# A nanobody against glutaredoxin: helix, strand and loop

How does a binder grip a surface where greasy side chains lie among charged ones and exposed backbone? It has to cover the nonpolar parts without leaving polar groups stripped of both water and a partner. That is the problem posed by this site on glutaredoxin from an Acidobacteriota bacterium. Every structure and every verdict on binding here comes from computation, and none from experiment.

Target sequence: MSSELKQQVEDLIVNNPVHVFMKGTPEWPQCGFSKATCDALRSIDVQFTATNVLEDLDDYRATLLDVAAWPTIPQVFIGGDFVGGCDIVLEMLRNGELEEKIGALTEE

Starting nanobody: QVQLQESGGGLVQAGGSLRLSCAVSGISITKANMYWYRQAPGKQRELVAIITFVGYTEYADSAKGRFTISRDNTKNTVYLQMDNLKPEDTAVYYCNARRRLKEYWGQGTQVTVSS

Residues are numbered sequentially along each chain, with no antibody numbering scheme. Each round makes a substitution in the template, the best design so far, and is judged against it.

## CDR2 and the CDR3 backbone

What happens with Tyr56Thr, where the binder's CDR2 tyrosine rests on the target's helical Ile88 and Glu91? Predicted binding is reduced. The variant has no reliable placement on the target, perhaps because threonine, despite its hydroxyl, lacks the ring's reach and breadth.

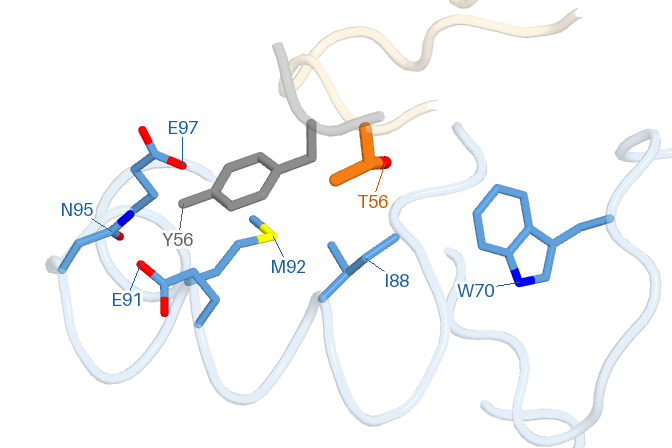
Tyr56Thr near target Ile88, Glu91 and Met92, with the old side chain gray, the new one orange and target residues blue. Each close-up shows one of several predicted models, with close polar atoms joined by dashes; a bond that most other predictions lack is treated as absent in the text.

The binder's Arg100, in CDR3, hydrogen-bonds through its backbone to the target's Asp81, so does Arg100Asn matter? It underperforms in silico, and the modelled complex becomes uncertain. Asparagine has the same backbone, which suggests that arginine's side chain also contributes, possibly through its positive charge near an acidic surface.

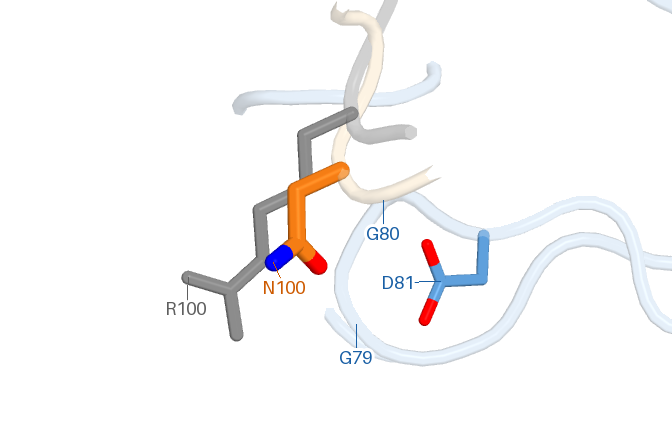
Arg100Asn beside target Gly79, Gly80 and Asp81.

In CDR2, Ile50 lies against the target's loop residue Trp70. What does Ile50Trp bring? Predicted binding is essentially unchanged. The indole touches target Trp70 and Phe82, and the binder's Leu101 picks up target Val14, but more contact need not mean a better fit. The template keeps isoleucine.

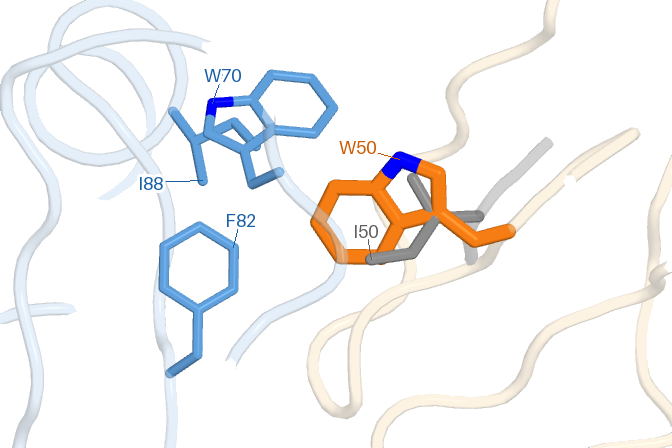
Ile50Trp with target Trp70, Phe82 and Ile88.

## Side chains of CDR3 and CDR1

The binder's Leu101, in CDR3, nestles against Glu10 and Ile13 on a target helix. How does Leu101Phe fare? Predicted binding is sharply reduced, and no dependable pose emerges. Both residues are hydrophobic, so the likely difficulty is fitting a larger, flat ring where a branched chain sat.

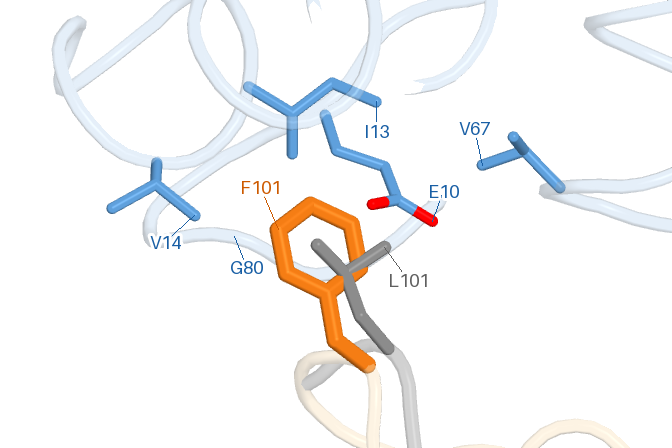
Leu101Phe among target Glu10, Ile13, Val14 and Val67.

What about Asn33Gly, in CDR1, where the binder's asparagine hydrogen-bonds to the backbone of target Phe82? This variant underperforms badly in silico and cannot be positioned with confidence. Glycine has no side chain to offer the target's strand, and it may also loosen the loop.

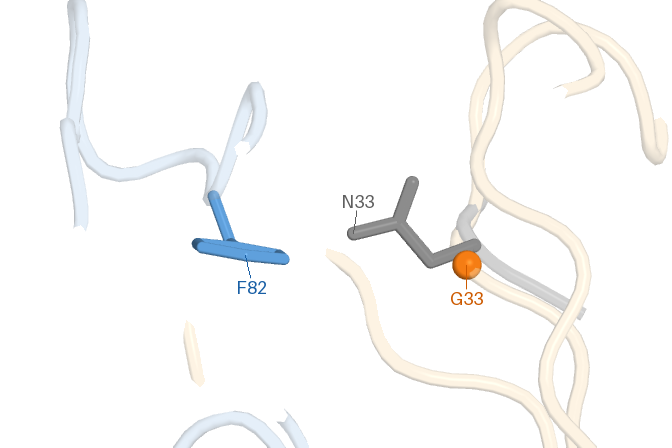
Asn33Gly next to target Phe82.

Back at the binder's leucine, which touches target Glu10 and Ile13, what comes of Leu101Lys? The result is a large reduction in predicted binding, with the binding mode left unresolved. Lysine could in principle pair with the glutamate, but taken with the phenylalanine result, this suggests a spot that needs both nonpolar character and a compact shape.

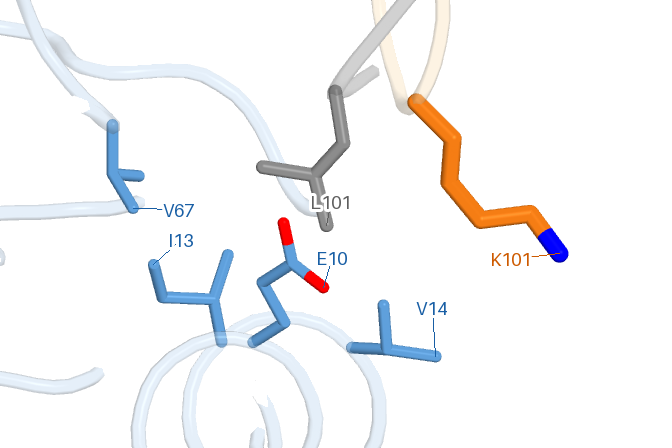
Leu101Lys, overlaid on the earlier design's pose, with target Glu10, Ile13, Val14 and Val67.

Arg98, in the binder's CDR3, hydrogen-bonds to the backbone of target Asp66 and Val67. Where does Arg98His leave the design? It underperforms in silico, with no trustworthy geometry to inspect. Carbonyls at the end of a helix suit a long, positive hydrogen-bond donor, and histidine, shorter and mostly neutral, is probably a poor stand-in.

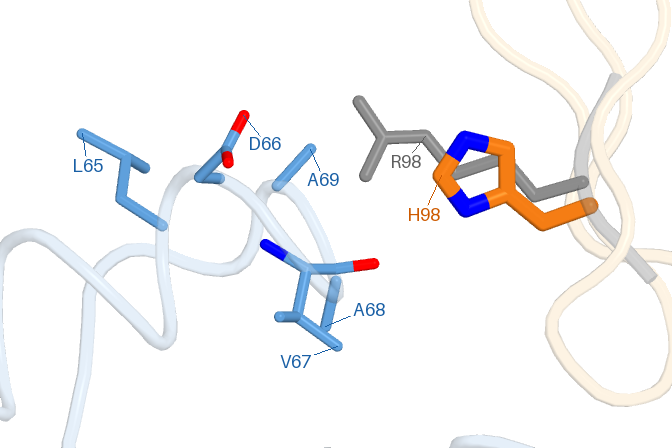
Arg98His beside the target stretch from Leu65 to Ala69.

## Across the three loops

Lys31, in the binder's CDR1, has no lasting contact with the target. Does Lys31Val make a difference? Predicted binding is improved, and Val31 joins the template. Valine makes no steady contact either, so the interface does not explain the gain; an effect on the loop's own shape is one possibility.

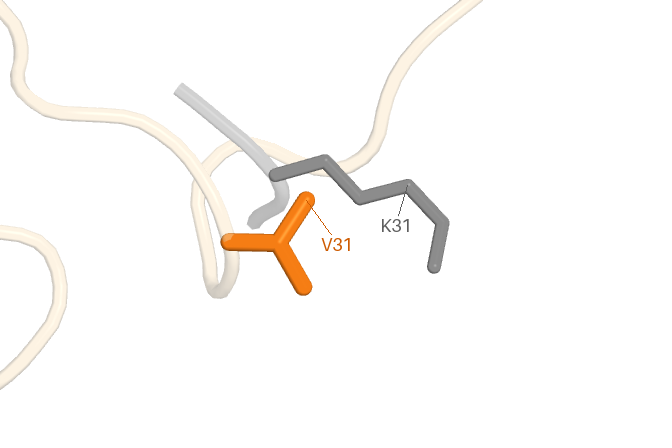
Lys31Val, with no target residue close enough to draw.

In this template, the binder's Arg100 adds a salt bridge with target Glu108 to its backbone bond with Asp81. How does Arg100Tyr compare? Predicted binding is greatly reduced, and the nanobody's position is in doubt. Neither a small neutral residue nor a large one has matched arginine here, consistent with a role for its charge or flexible length.

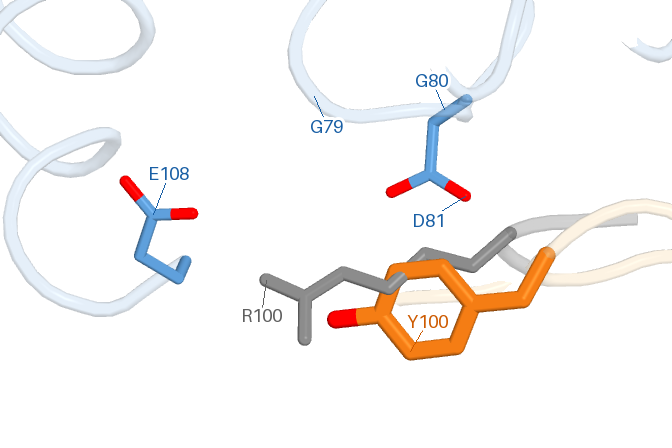
Arg100Tyr with target Gly79, Gly80, Asp81 and Glu108.

What follows from Phe53Glu, where the binder's CDR2 ring leans on Val83 in the target's strand? The variant falls far below the template in silico and yields no convincing complex. Placing a carboxylate against valine probably costs hydration while giving up nonpolar packing.

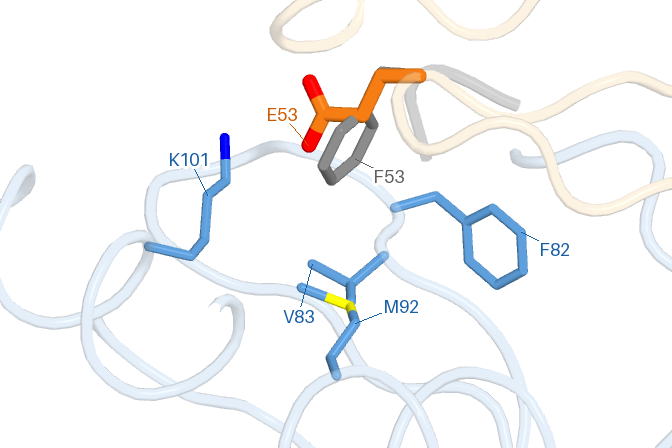
Phe53Glu among target Phe82, Val83, Met92 and Lys101.

## Along CDR2

The binder's Glu58 lies against target Trp70. What is the effect of Glu58Tyr? It outperforms the template in silico and is carried forward. Tyrosine touches both Trp70 and Pro71 of the target, while the binder's Phe53 gains contact with target Asp81. Aromatic rings pack well on tryptophan and proline, so this loop plausibly prefers a ring to a charge.

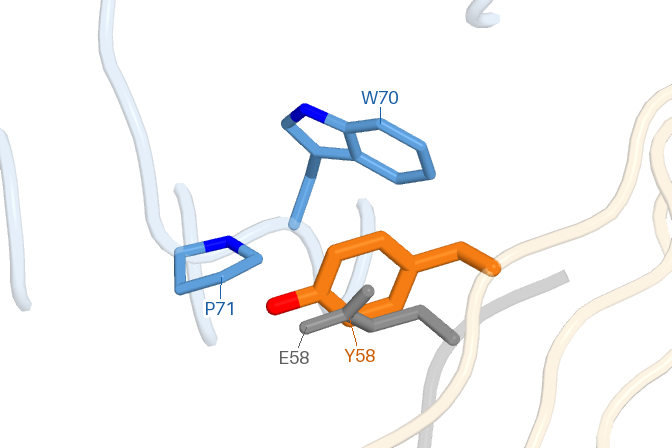
Glu58Tyr against target Trp70 and Pro71.

By now the binder's Tyr56 covers target Ile88, Glu91 and Met92 and hydrogen-bonds to Asn95 and Glu97. What does Tyr56Val do? Predicted binding is reduced. Valine reaches only Ile88, and binder Phe53 leaves target Asp81; new contacts from binder Leu47 to target Ala69 and from binder Leu101 to target Val14 do not make up the difference. As with threonine, a short side chain seems unable to span this helix.

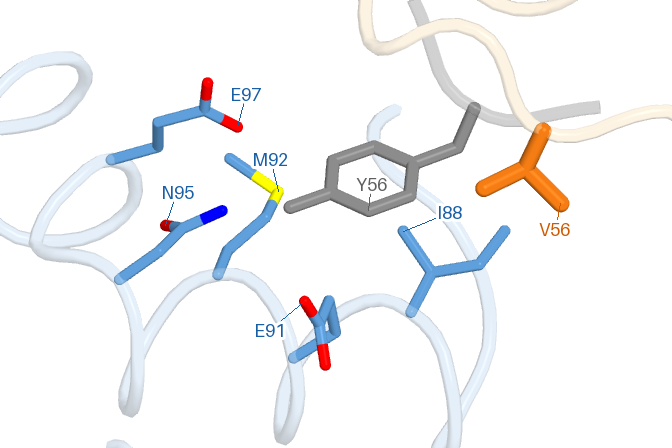
Tyr56Val facing target Ile88, Glu91, Met92, Asn95 and Glu97.

The binder's Val54 touches target Met92. How does the interface respond to Val54Ala? Predicted binding is greatly improved, and Ala54 enters the template. Alanine still touches Met92, and binder Phe53 now reaches that methionine too, giving up target Asp81. In CDR3, Arg100 meets target Gly80, and Arg99 comes near the like-charged target Lys101. The smaller side chain may let the nanobody settle closer, enough to outweigh any repulsion.

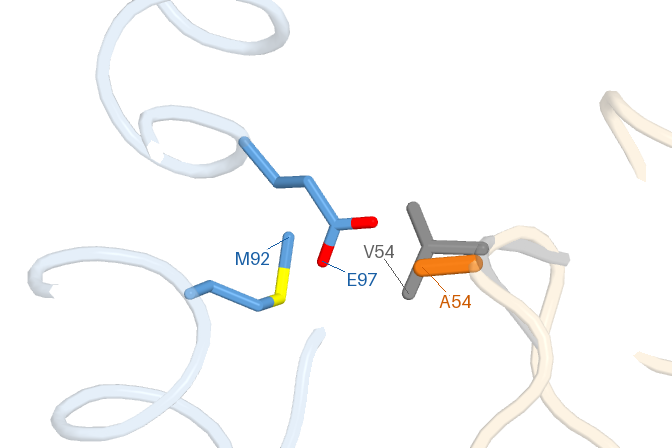
Val54Ala beside target Met92 and Glu97.

## The loops and their surroundings

What about Lys102Arg, at a CDR3 position with no persistent target contact? Predicted binding stays about level, and the template retains lysine. Arginine finds no steady partner either, as might be expected when one exposed positive residue replaces another.

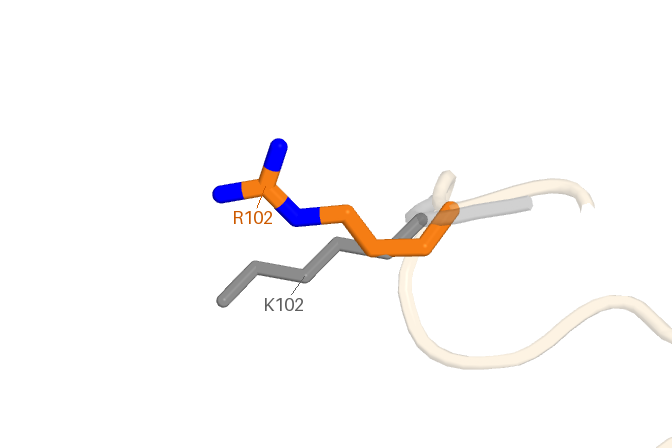
Lys102Arg, with no target residue within drawing range.

With the binder's Ala54 resting on target Met92, what does Ala54Met produce? It underperforms by a wide margin in silico. The new methionine touches target Met92 and Glu97, and binder Arg100 forms a salt bridge with target Glu108, but binder Phe53 loses its contact with Met92. Since alanine beats both valine and methionine, bulk here probably keeps the neighboring ring from seating.

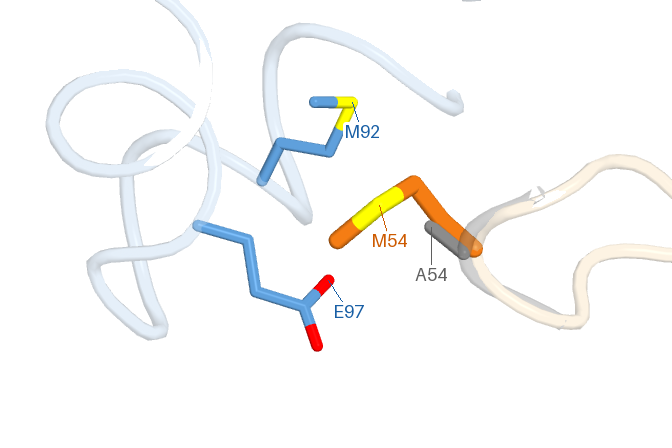
Ala54Met beside target Met92 and Glu97.

The binder's Arg98 still bonds to the backbone of target Asp66 and Val67. How does Arg98Phe turn out? Predicted binding drops steeply. The ring packs against Val67 but cannot make the hydrogen bonds, and a salt bridge from binder Arg100 to target Glu108 does not compensate. Together with histidine, this points to a need for a long donor.

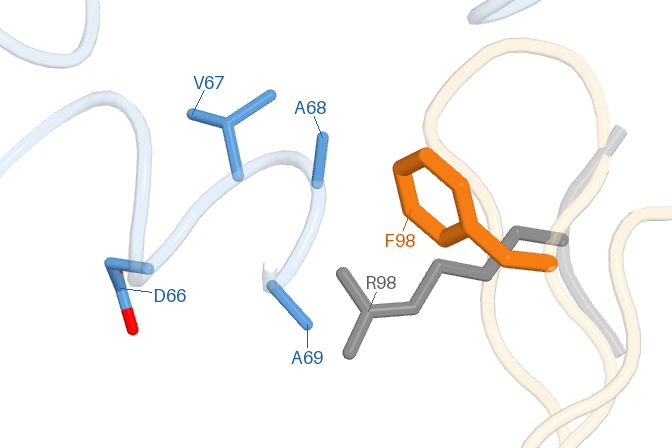
Arg98Phe along target Asp66, Val67, Ala68 and Ala69.

And Asn33Ser, where the binder's amide bonds to the backbone of target Phe82? This design strongly underperforms in silico. Serine only grazes Phe82, and binder Arg99 moves away from the like-charged target Lys101 without rescuing the result. Serine can hydrogen-bond, but like glycine it is apparently too short to reach the strand properly.

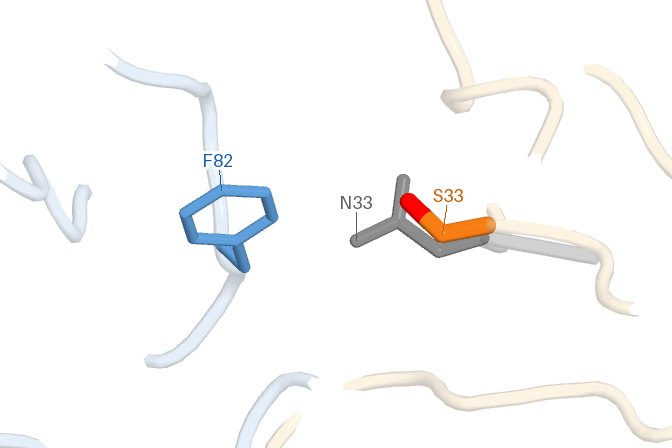
Asn33Ser next to target Phe82.

## What this target asks of a binder

The best design carries Lys31Val, Val54Ala and Glu58Tyr. It far outperforms the starting nanobody in silico, and its interface is predicted with confidence.

Final nanobody: QVQLQESGGGLVQAGGSLRLSCAVSGISITVANMYWYRQAPGKQRELVAIITFAGYTYYADSAKGRFTISRDNTKNTVYLQMDNLKPEDTAVYYCNARRRLKEYWGQGTQVTVSS

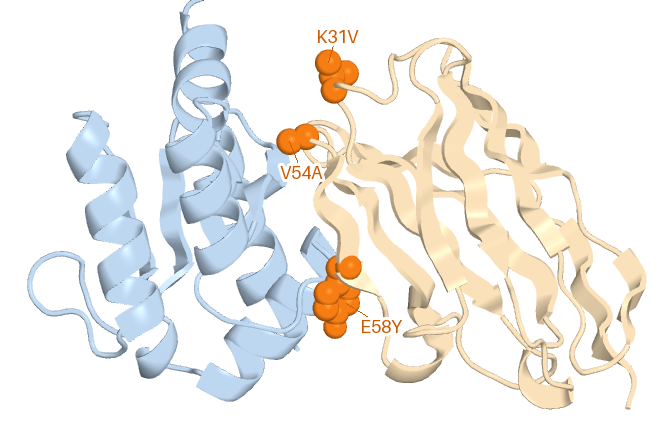
The final complex, with the target pale blue, the binder pale orange and the side chains that differ from the start as orange spheres.

The predictions favor polar side chains long enough to reach the target's backbone: binder Asn33 for target Phe82, and binder Arg98 for target Asp66 and Val67. Binder Arg100, whose backbone bonds to target Asp81, is preferred over the neutral alternatives tried. Binder Tyr35 also bonds to the backbone of target Ala68, and binder Arg99 forms a salt bridge with target Asp81, though neither was varied.

On the nonpolar patches, they favor aromatic rings: binder Phe53 on target Val83 and Met92, binder Tyr56 across target Ile88 to Glu97, and binder Tyr58 on target Trp70 and Pro71. Binder position 54 does best with a small alanine beside target Met92, and binder position 101 with leucine against target Glu10, Ile13 and Val14. Valine is preferred to lysine at binder position 31, for reasons the contacts do not reveal, while positions 50 and 102 tolerate the substitutions tried.

In the binder, the predictions argue against shortening positions 33 and 56, replacing the arginines at 98 and 100, putting a carboxylate at 53, adding bulk at 54, and placing a ring or a positive charge at 101.